Minibinder design against a Neisseriaceae periplasmic protein

A valine on a β-strand near the target's C-terminus sits at the heart of this site, offering a binder both its backbone and its hydrophobic side chain. A neighbouring helix completes the surface. The target is a periplasmic protein from Neisseriaceae, or possibly one domain of it, and the binder has 94 residues.

Target sequence: MNKKTALLAALALTAAVHTASAKDIKIQENSAGLDETLTQNLANTAVSMGVKEPLTIKKSGDGVSISGSNATRCNIKLNDGKIAGVSCK

Starting binder: DGIEMRMQKPDDGNPLLKVRFKKDDNREIKIYIFKDDDGNYRFKGEDNNDPDIYPHGKKFKFDELKKEIRKFLKKHGISDKVIDHFLNLLKYFL

Predicted starting complex, target first:
């Protein structure tokens, strides 16, 4: 189980190795379908709240779930594309 | 062990924003932020383990609001790192 495509995890490791560590928040998966500016704001918010890169950003119900390499994760409620709530733990 | 934080905008807009920090099963720090028709802010701060009624009714501009909330949260034991994260989020709600 822990070995299923460990090579594909190496892809994420490669991103974590920061092939130049340019500076942008590293997002390994973004399936929420939001525009780029909103995605960057949410990613920045999540990092500010302690979610460690690389991030996984997914739709979750009426909002977005952001998780990363640590246990901290955020759930963001959206209303008309605007942030209506944040819960991080 | 991490601190939990929850921020939400009530449906009726009053208060404008509710914030809760939960340090453990019995310790909660709460902040309620209000905005009046002139664009000024007020807040009320509560700590269920050390009652401290922060001045309800004093008005602040946004930068002043953040400064006073930081003072309140520090006094009530919230770390600077958590405070910085929280204050950075306020701009996305207000």
């Amino acid at each position: 189980m822990n070995k299923k495509t460990a090579l594909l995890a190496a892809l994420a490791l490669t991103a974590a190795v920061h092939t130049a560590s340019a500076k942008d928040i590293k997002i390994q998966e973004n399936s929420a379908g939001l525009d780029e500016t909103l995605t960057q704001n949410l990613a920045n918010t999540a990092v500010s709240m302690g979610v460690k890169e690389p991030l996984t950003i997914k739709k979750s119900g009426d909002g977005v779930s952001i998780s990363g390499s640590n246990a901290t994760r955020c759930n963001i409620k959206l209303n008309d594309g605007k942030i209506a709530g944040v819960s991080c733990k | 062990d991490g601190i939990e934080m929850r921020m939400q905008k009530p449906d009726d807009g009053n208060p404008l924003l509710k914030v809760r920090f939960k340090k453990d099963d019995n310790r909660e720090i709460k902040i309620y932020i209000f905005k009046d028709d002139d664009g000024n802010y007020r807040f009320k701060g509560e700590d269920n383990n050390d009652p401290d009624i922060y001045p309800h009714g004093k008005k602040f501009k946004f930068d002043e609001l953040k400064k006073e909330i930081r003072k309140f949260l520090k006094k009530h034991g919230i770390s600077d790192k958590v405070i910085d994260h929280f204050l950075n989020l306020l701009k996305y709600f207000l």

All structures and changes in binding described here come from computation, not experiment.

At the start, the binder's first strand pairs with the target's strand: Met5, Met7 and Lys9 make backbone hydrogen bonds to target Cys88, Val86 and Ala84, respectively. On the binder's second helix, Leu89 rests against target Thr45, Tyr92 against Ile83, and Phe93 along Ile83 to Val86. Mutations are always in the binder, and each design is compared with the parent, the best design up to that point.

Design 1. Benchmarked against the parent, the Tyr92Arg variant ranks lower for predicted binding. The tyrosine, near the end of the second helix, lies against target Ile83, whereas the arginine variant cannot be placed reliably on the target. A flexible, charged side chain is probably a poor substitute for a ring on this hydrophobic spot. Tyr92 stays.

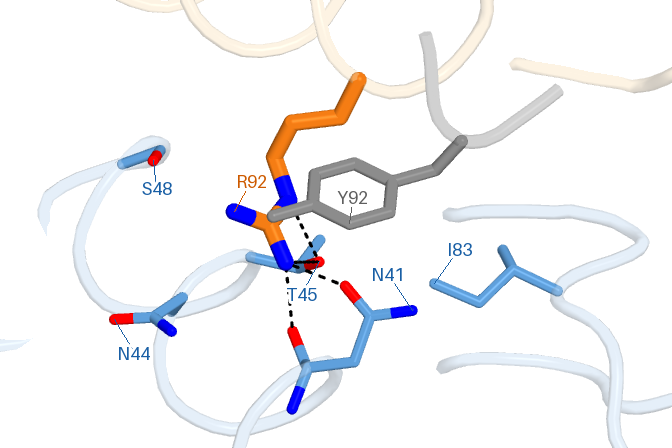
Tyr92Arg near target Asn41 and Ile83, with the old side chain in gray, the new one in orange and target residues in blue. Dashes in these pictures mark polar contacts in a single prediction; the description keeps to bonds found in a majority of the models.

Design 2. As far as predicted binding goes, His85Asn is highly beneficial. The histidine, on the second helix, only grazes target Ser48. Asparagine fits against Asn44 and Thr45 and hydrogen-bonds to the Asn44 backbone and to Ser48. The smaller side chain seems to sit more easily against this polar face of the target helix. This design becomes the parent.

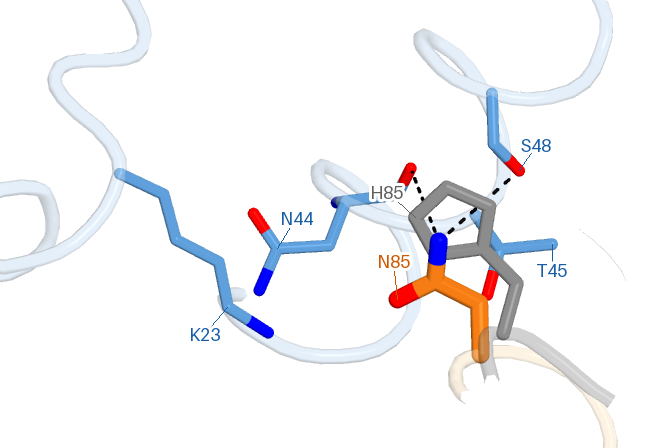
His85Asn beside target Asn44, Thr45 and Ser48, with the old binder overlaid on the new pose.

Design 3. With Leu89Ile, the binder's modelled hold on the target loosens sharply. In the parent, this leucine reaches from the second helix to target Asn41, Leu42 and Thr45; with isoleucine, no dependable complex emerges. The two are equally large and similarly hydrophobic, so shape is the likely cause, as isoleucine branches closer to the backbone. Leu89 is kept.

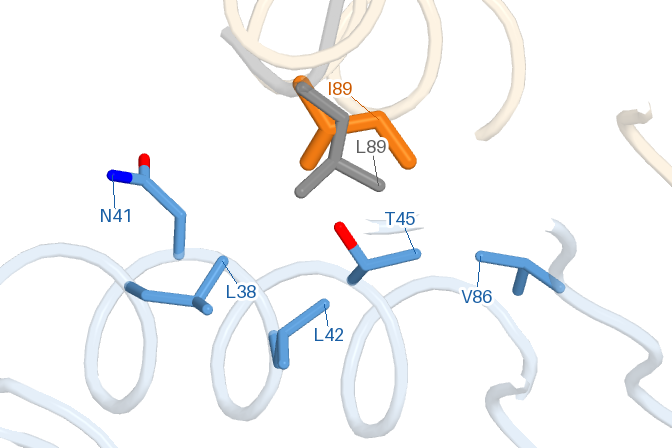
Leu89Ile among target Leu38, Asn41, Leu42, Thr45 and Val86.

Design 4. The Met5Phe/Lys9Pro/Asn85Tyr variant ranks far below the parent for predicted binding, and its position on the target is uncertain. In the parent, binder Met5 contacts target Met49 and pairs with Cys88, Lys9 pairs with Ala84, and Asn85 bonds to the target helix. Proline lacks the backbone NH used in strand pairing, and either new ring could crowd the interface, but the effects cannot be separated. None is kept.

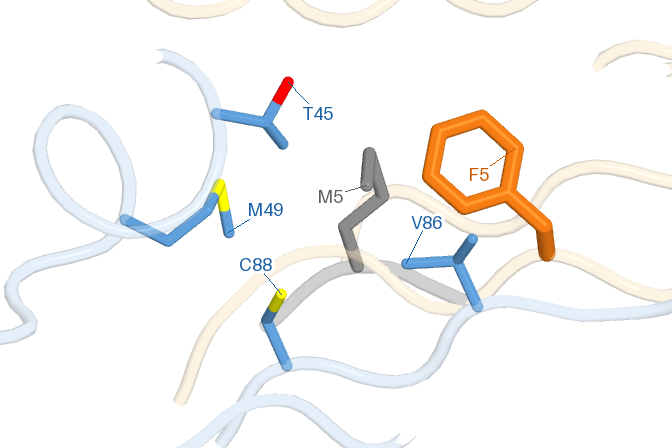
Met5Phe near target Thr45, Met49, Val86 and Cys88, with the variant overlaid on the parent's pose.

Design 5. For binding the target, Met7Glu is predicted to be severely detrimental. The methionine, in the paired strand, both hydrogen-bonds to the backbone of target Val86 and leans against that residue. Glutamate could make the same backbone bond, yet the variant finds no convincing binding mode, which suggests that a charge is unwelcome beside the valine. Met7 stays.

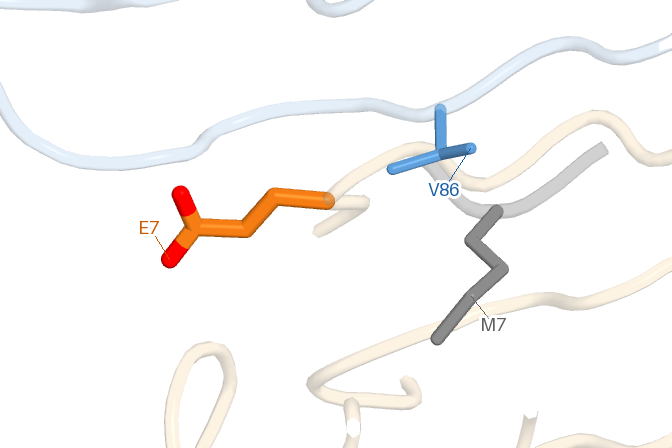
Met7Glu beside target Val86, with the variant superposed on the parent's pose.

Design 6. With Met7Trp/Gln8Ser/Asn85Gln, the predicted hold becomes much weaker, and the complex is no longer well defined. The parent's Met7 touches target Val86, its Gln8 merely brushes Ala84 and Gly85, and its Asn85 bonds to Asn44 and Ser48. Tryptophan may be too bulky and glutamine too long, though neither is tested alone. The parent stands.

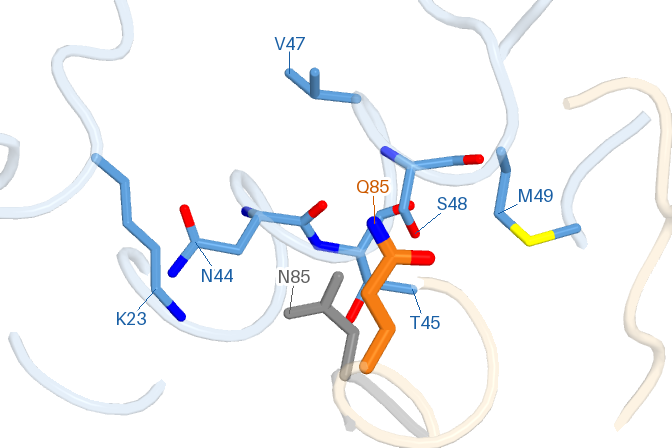
Asn85Gln near target Asn44, Thr45 and Ser48, with the variant overlaid on the parent's pose.

Design 7. Set against the parent, the Phe93Leu variant ranks lower for computed binding. The phenylalanine, at the end of the second helix, covers target Ile83, Ala84, Gly85 and Val86, while leucine reaches only Ile83. Glycine leaves a strand's backbone exposed, and a flat ring probably covers that stretch better than a smaller, branched side chain. Phe93 is retained.

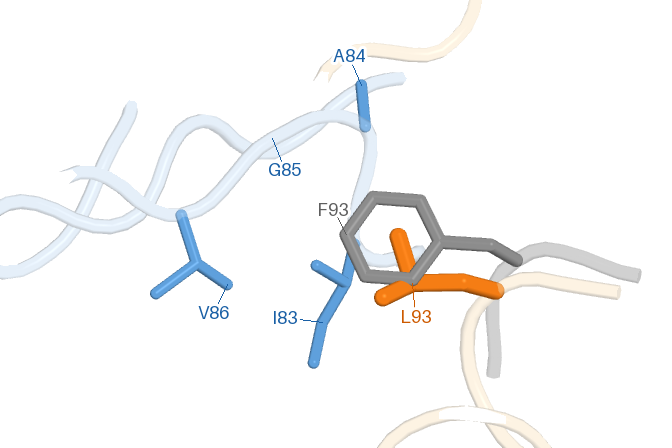
Phe93Leu over target Ile83, Ala84, Gly85 and Val86.

Design 8. As far as binding goes, Asn88Leu is expected to be detrimental. The asparagine, on the second helix, has only glancing contact with target Lys23 and Asn41, and leucine likewise skims Asn41. Such light contacts do not explain the loss, although these polar neighbours offer little to a hydrophobic side chain. Asn88 stays.

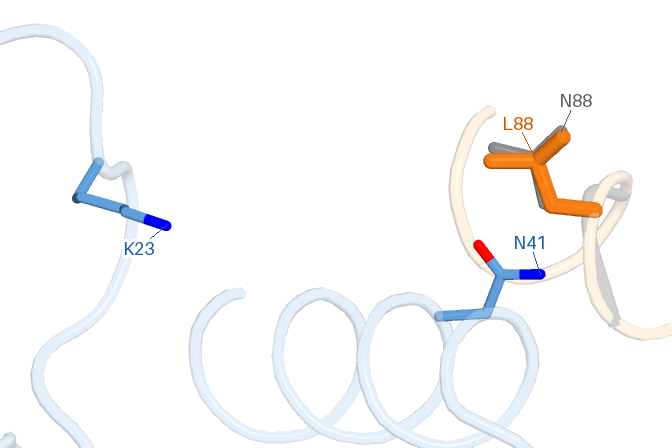
Asn88Leu near target Lys23 and Asn41.

Design 9. With Phe93Lys, the modelled grip loosens drastically. The ring that spans target Ile83 to Val86 is gone, and no reliable arrangement of the two proteins is found. Leucine at least keeps a hydrophobic contact here, whereas lysine brings a charge to a largely nonpolar patch, which may explain the larger loss. The mutation is dropped.

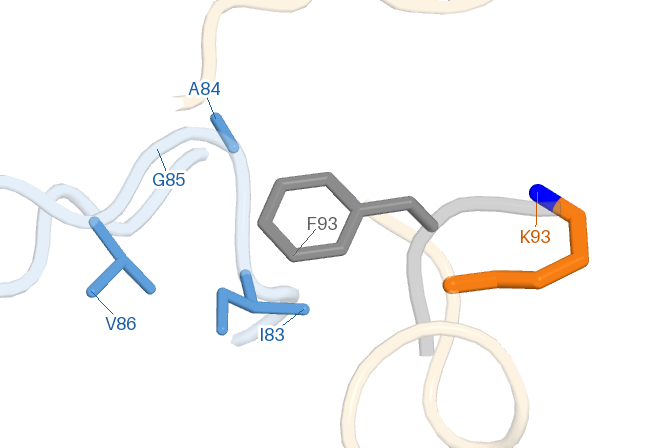
Phe93Lys at target Ile83 to Val86, with the variant superposed on the parent's pose.

Design 10. Compared with the parent, Ile3Thr/Lys81Glu/Phe93Pro ranks far lower for predicted binding and has no trustworthy placement. In the parent, Ile3, in the loop before the first strand, contacts target Met49, and Lys81, on the second helix, contacts Ser48. Proline both removes the ring at 93 and tends to disrupt helices, making it the leading suspect, though it is not isolated. The set is discarded.

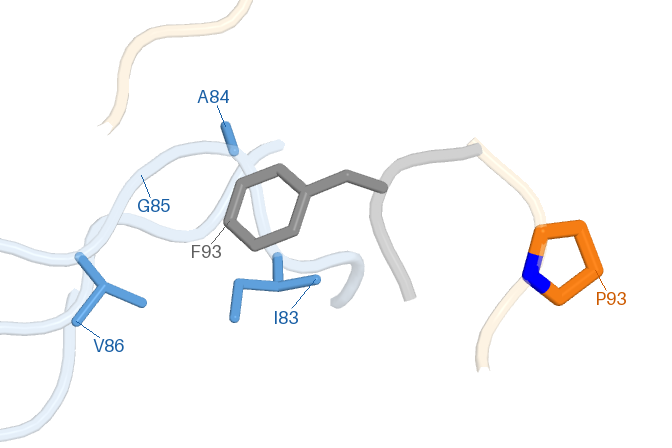
Phe93Pro at target Ile83 to Val86, with the variant overlaid on the parent's pose.

Design 11. In terms of predicted binding, Ile3Thr/Asn88Asp/Lys91Glu is strongly detrimental, and the docked position becomes doubtful. Threonine offers target Met49 less hydrophobic surface than isoleucine does. Binder Asn88 and Lys91 make only passing contact with target Asn41, and their replacements make that part of the second helix more negative. The contacts do not identify a culprit, and the parent is unchanged.

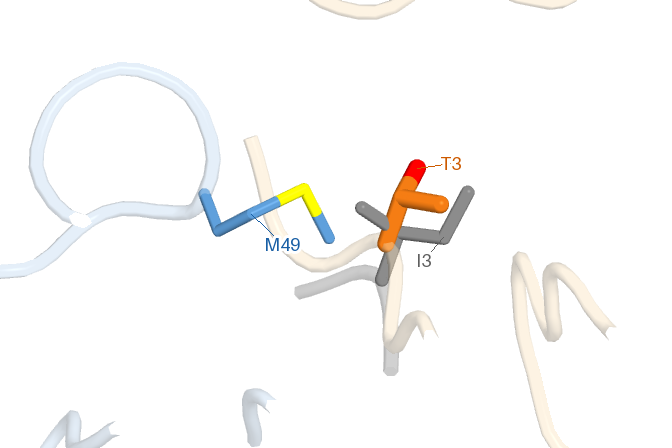
Ile3Thr beside target Met49.

Design 12. With Lys9Glu/Phe93Met, the computed hold slackens greatly, leaving no credible complex. Both positions meet target Ala84 in the parent, Lys9 through strand pairing and Phe93 as part of its wider footprint. Losing the ring fits the earlier results at 93, but the charge reversal at 9 may contribute too. Neither is kept.

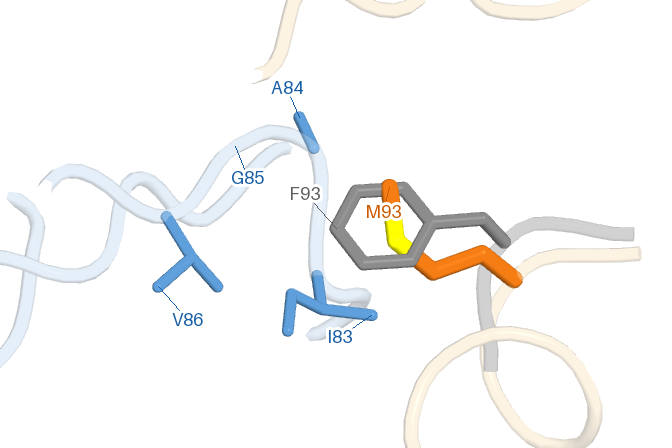
Phe93Met at target Ile83 to Val86, with the variant superposed on the parent's pose.

Design 13. Benchmarked against the parent, the Arg6Leu/Lys81Gly/Asn85Gly variant ranks higher for predicted binding. On the first strand, Arg6 holds a positive charge close to target Lys89; leucine removes that likely repulsion and rests on Ser87. Glycine at 81 keeps only a trace of the Ser48 contact. Glycine at 85 gives up the asparagine's bonds but makes a backbone hydrogen bond to Thr45.

Elsewhere, binder Ile3 loses target Met49, while Asn88 settles against target Asn41 and hydrogen-bonds to its backbone and to Thr45. The helices may be fitting together more closely, but no single mutation can take the credit. All three pass into the new parent.

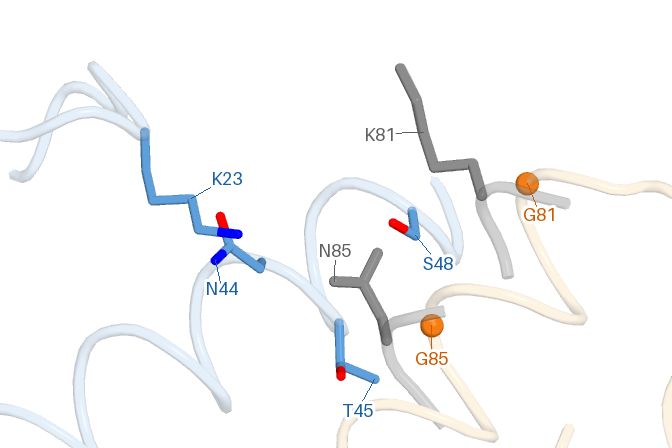
Asn85Gly and Lys81Gly facing target Asn44, Thr45 and Ser48.

Design 14. As far as modelled binding goes, Arg27Asp/Gly81Glu is beneficial. Position 27, on the third strand, has no lasting contact with the target before or after. Glutamate at 81 restores a firm contact with target Ser48 and is generally better than glycine at stabilising a helix. That could account for the gain, though an indirect effect of Asp27 remains possible. Both are carried forward.

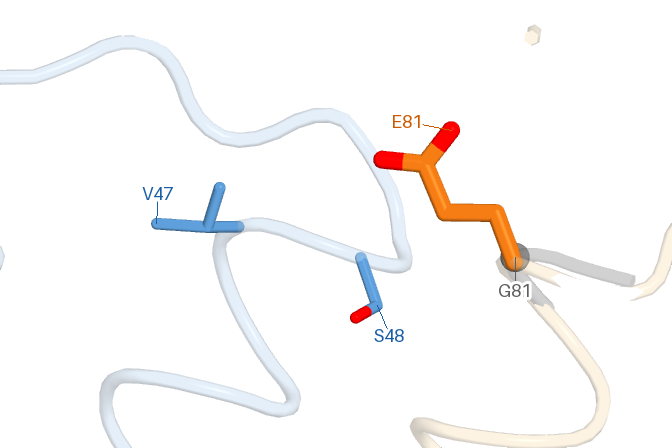
Gly81Glu beside target Val47 and Ser48.

Design 15. With Ser79Pro/Gly85Asn, the predicted hold is essentially unchanged. Loop position 79 makes no steady target contact as either residue. Asn85 regains its bonds to target Asn44 and Ser48, binder Ile3 returns to Met49, and Val82 meets Ser48. In exchange, binder Asn88 loses its bond and packing with target Asn41, and Leu89 loses Val86. The two arrangements appear about equivalent, and the parent stays.

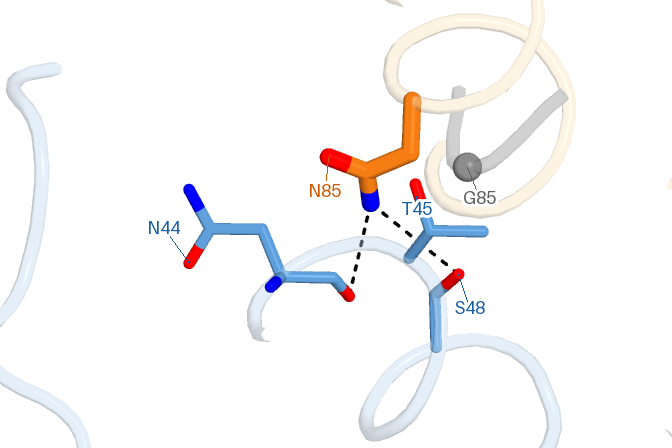
Gly85Asn against target Asn44, Thr45 and Ser48.

Design 16. Relative to the parent, Glu4Tyr/Lys9Arg/Gly85Asn ranks far lower for predicted binding. Asn85 brings the same trade of contacts as in design 15, so suspicion falls on the strand mutations. Tyr4 still touches target Lys89 but lacks glutamate's complementary charge. Arg9 keeps the pairing with Ala84 and even adds a hydrogen bond to the Ile83 backbone. The lost charge may matter, but the contacts alone do not explain so large a drop. None is adopted.

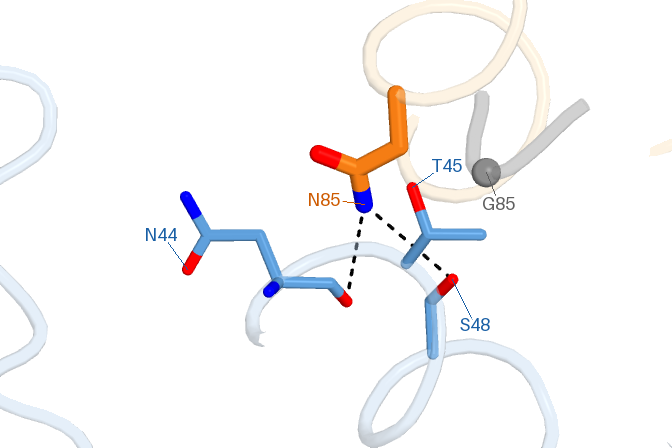
Gly85Asn facing target Asn44, Thr45 and Ser48.

Design 17. For binding the target, Leu6Asn/Leu89Tyr is predicted to be very detrimental, with no well-supported complex. The parent's Leu6 lies on target Ser87, and its Leu89 nestles among Asn41, Leu42, Thr45 and Val86. Tyrosine may overfill a space that seems selective even between leucine and isoleucine, and asparagine is a poor strand former. Either could be responsible, and both are dropped.

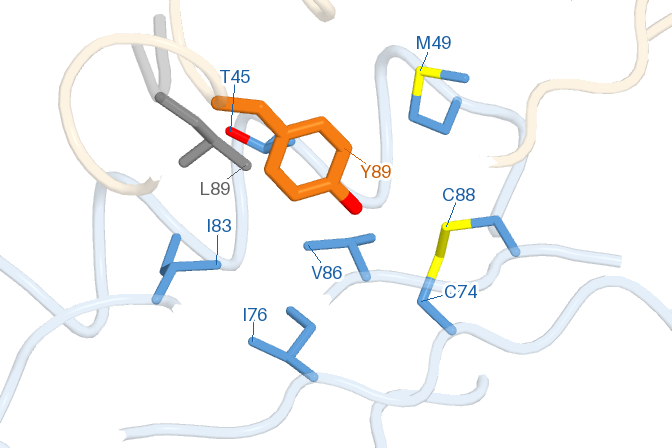
Leu89Tyr near target Thr45, Met49, Ile83 and Val86.

The best design overall is design 14, which differs from the start by Arg6Leu/Arg27Asp/Lys81Glu/His85Gly. It ranks far above the start for predicted binding, and its interface is modelled with confidence.

Final binder: DGIEMLMQKPDDGNPLLKVRFKKDDNDEIKIYIFKDDDGNYRFKGEDNNDPDIYPHGKKFKFDELKKEIRKFLKKHGISDEVIDGFLNLLKYFL

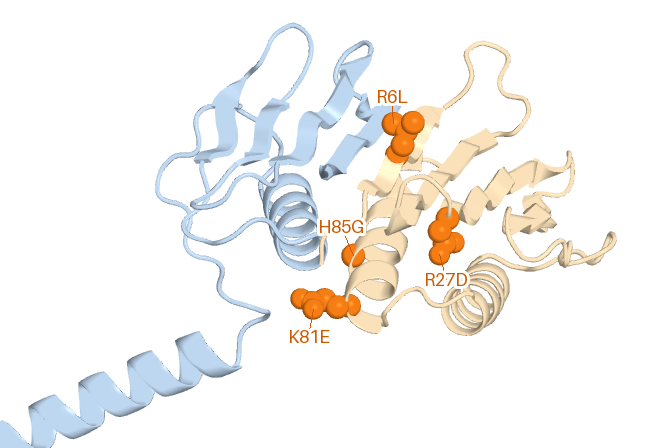
The whole final complex, with the target in pale blue, the binder in pale orange and side chains that differ from the start as orange spheres.

The predictions favor a binder that pairs a strand with target Ala84, Val86 and Cys88 and lays a helix across the adjoining strand and helix. On the binder's strand, they favor methionine at 7 against Val86, with Met5 resting on Met49. Near target Lys89, the best design has glutamate at 4 and leucine instead of arginine at 6, although these positions change only alongside others.

On the binder's helix, the predictions favor leucine at 89, tyrosine at 92 against target Leu38, Asn41 and Ile83, and phenylalanine at 93 over Ile83 to Val86. The target helix's polar face suits small residues that can hydrogen-bond: glycine or asparagine at 85, and asparagine at 88. Glu81 and Val82 extend the contact to target Ser48 and Met49.

The same predictions argue against glutamate at 7, arginine at 92, lysine at 93, histidine at 85 and leucine at 88. Even conservative hydrophobic swaps, isoleucine at 89 or leucine at 93, are expected to weaken binding, so shape appears to matter here as well as hydrophobicity.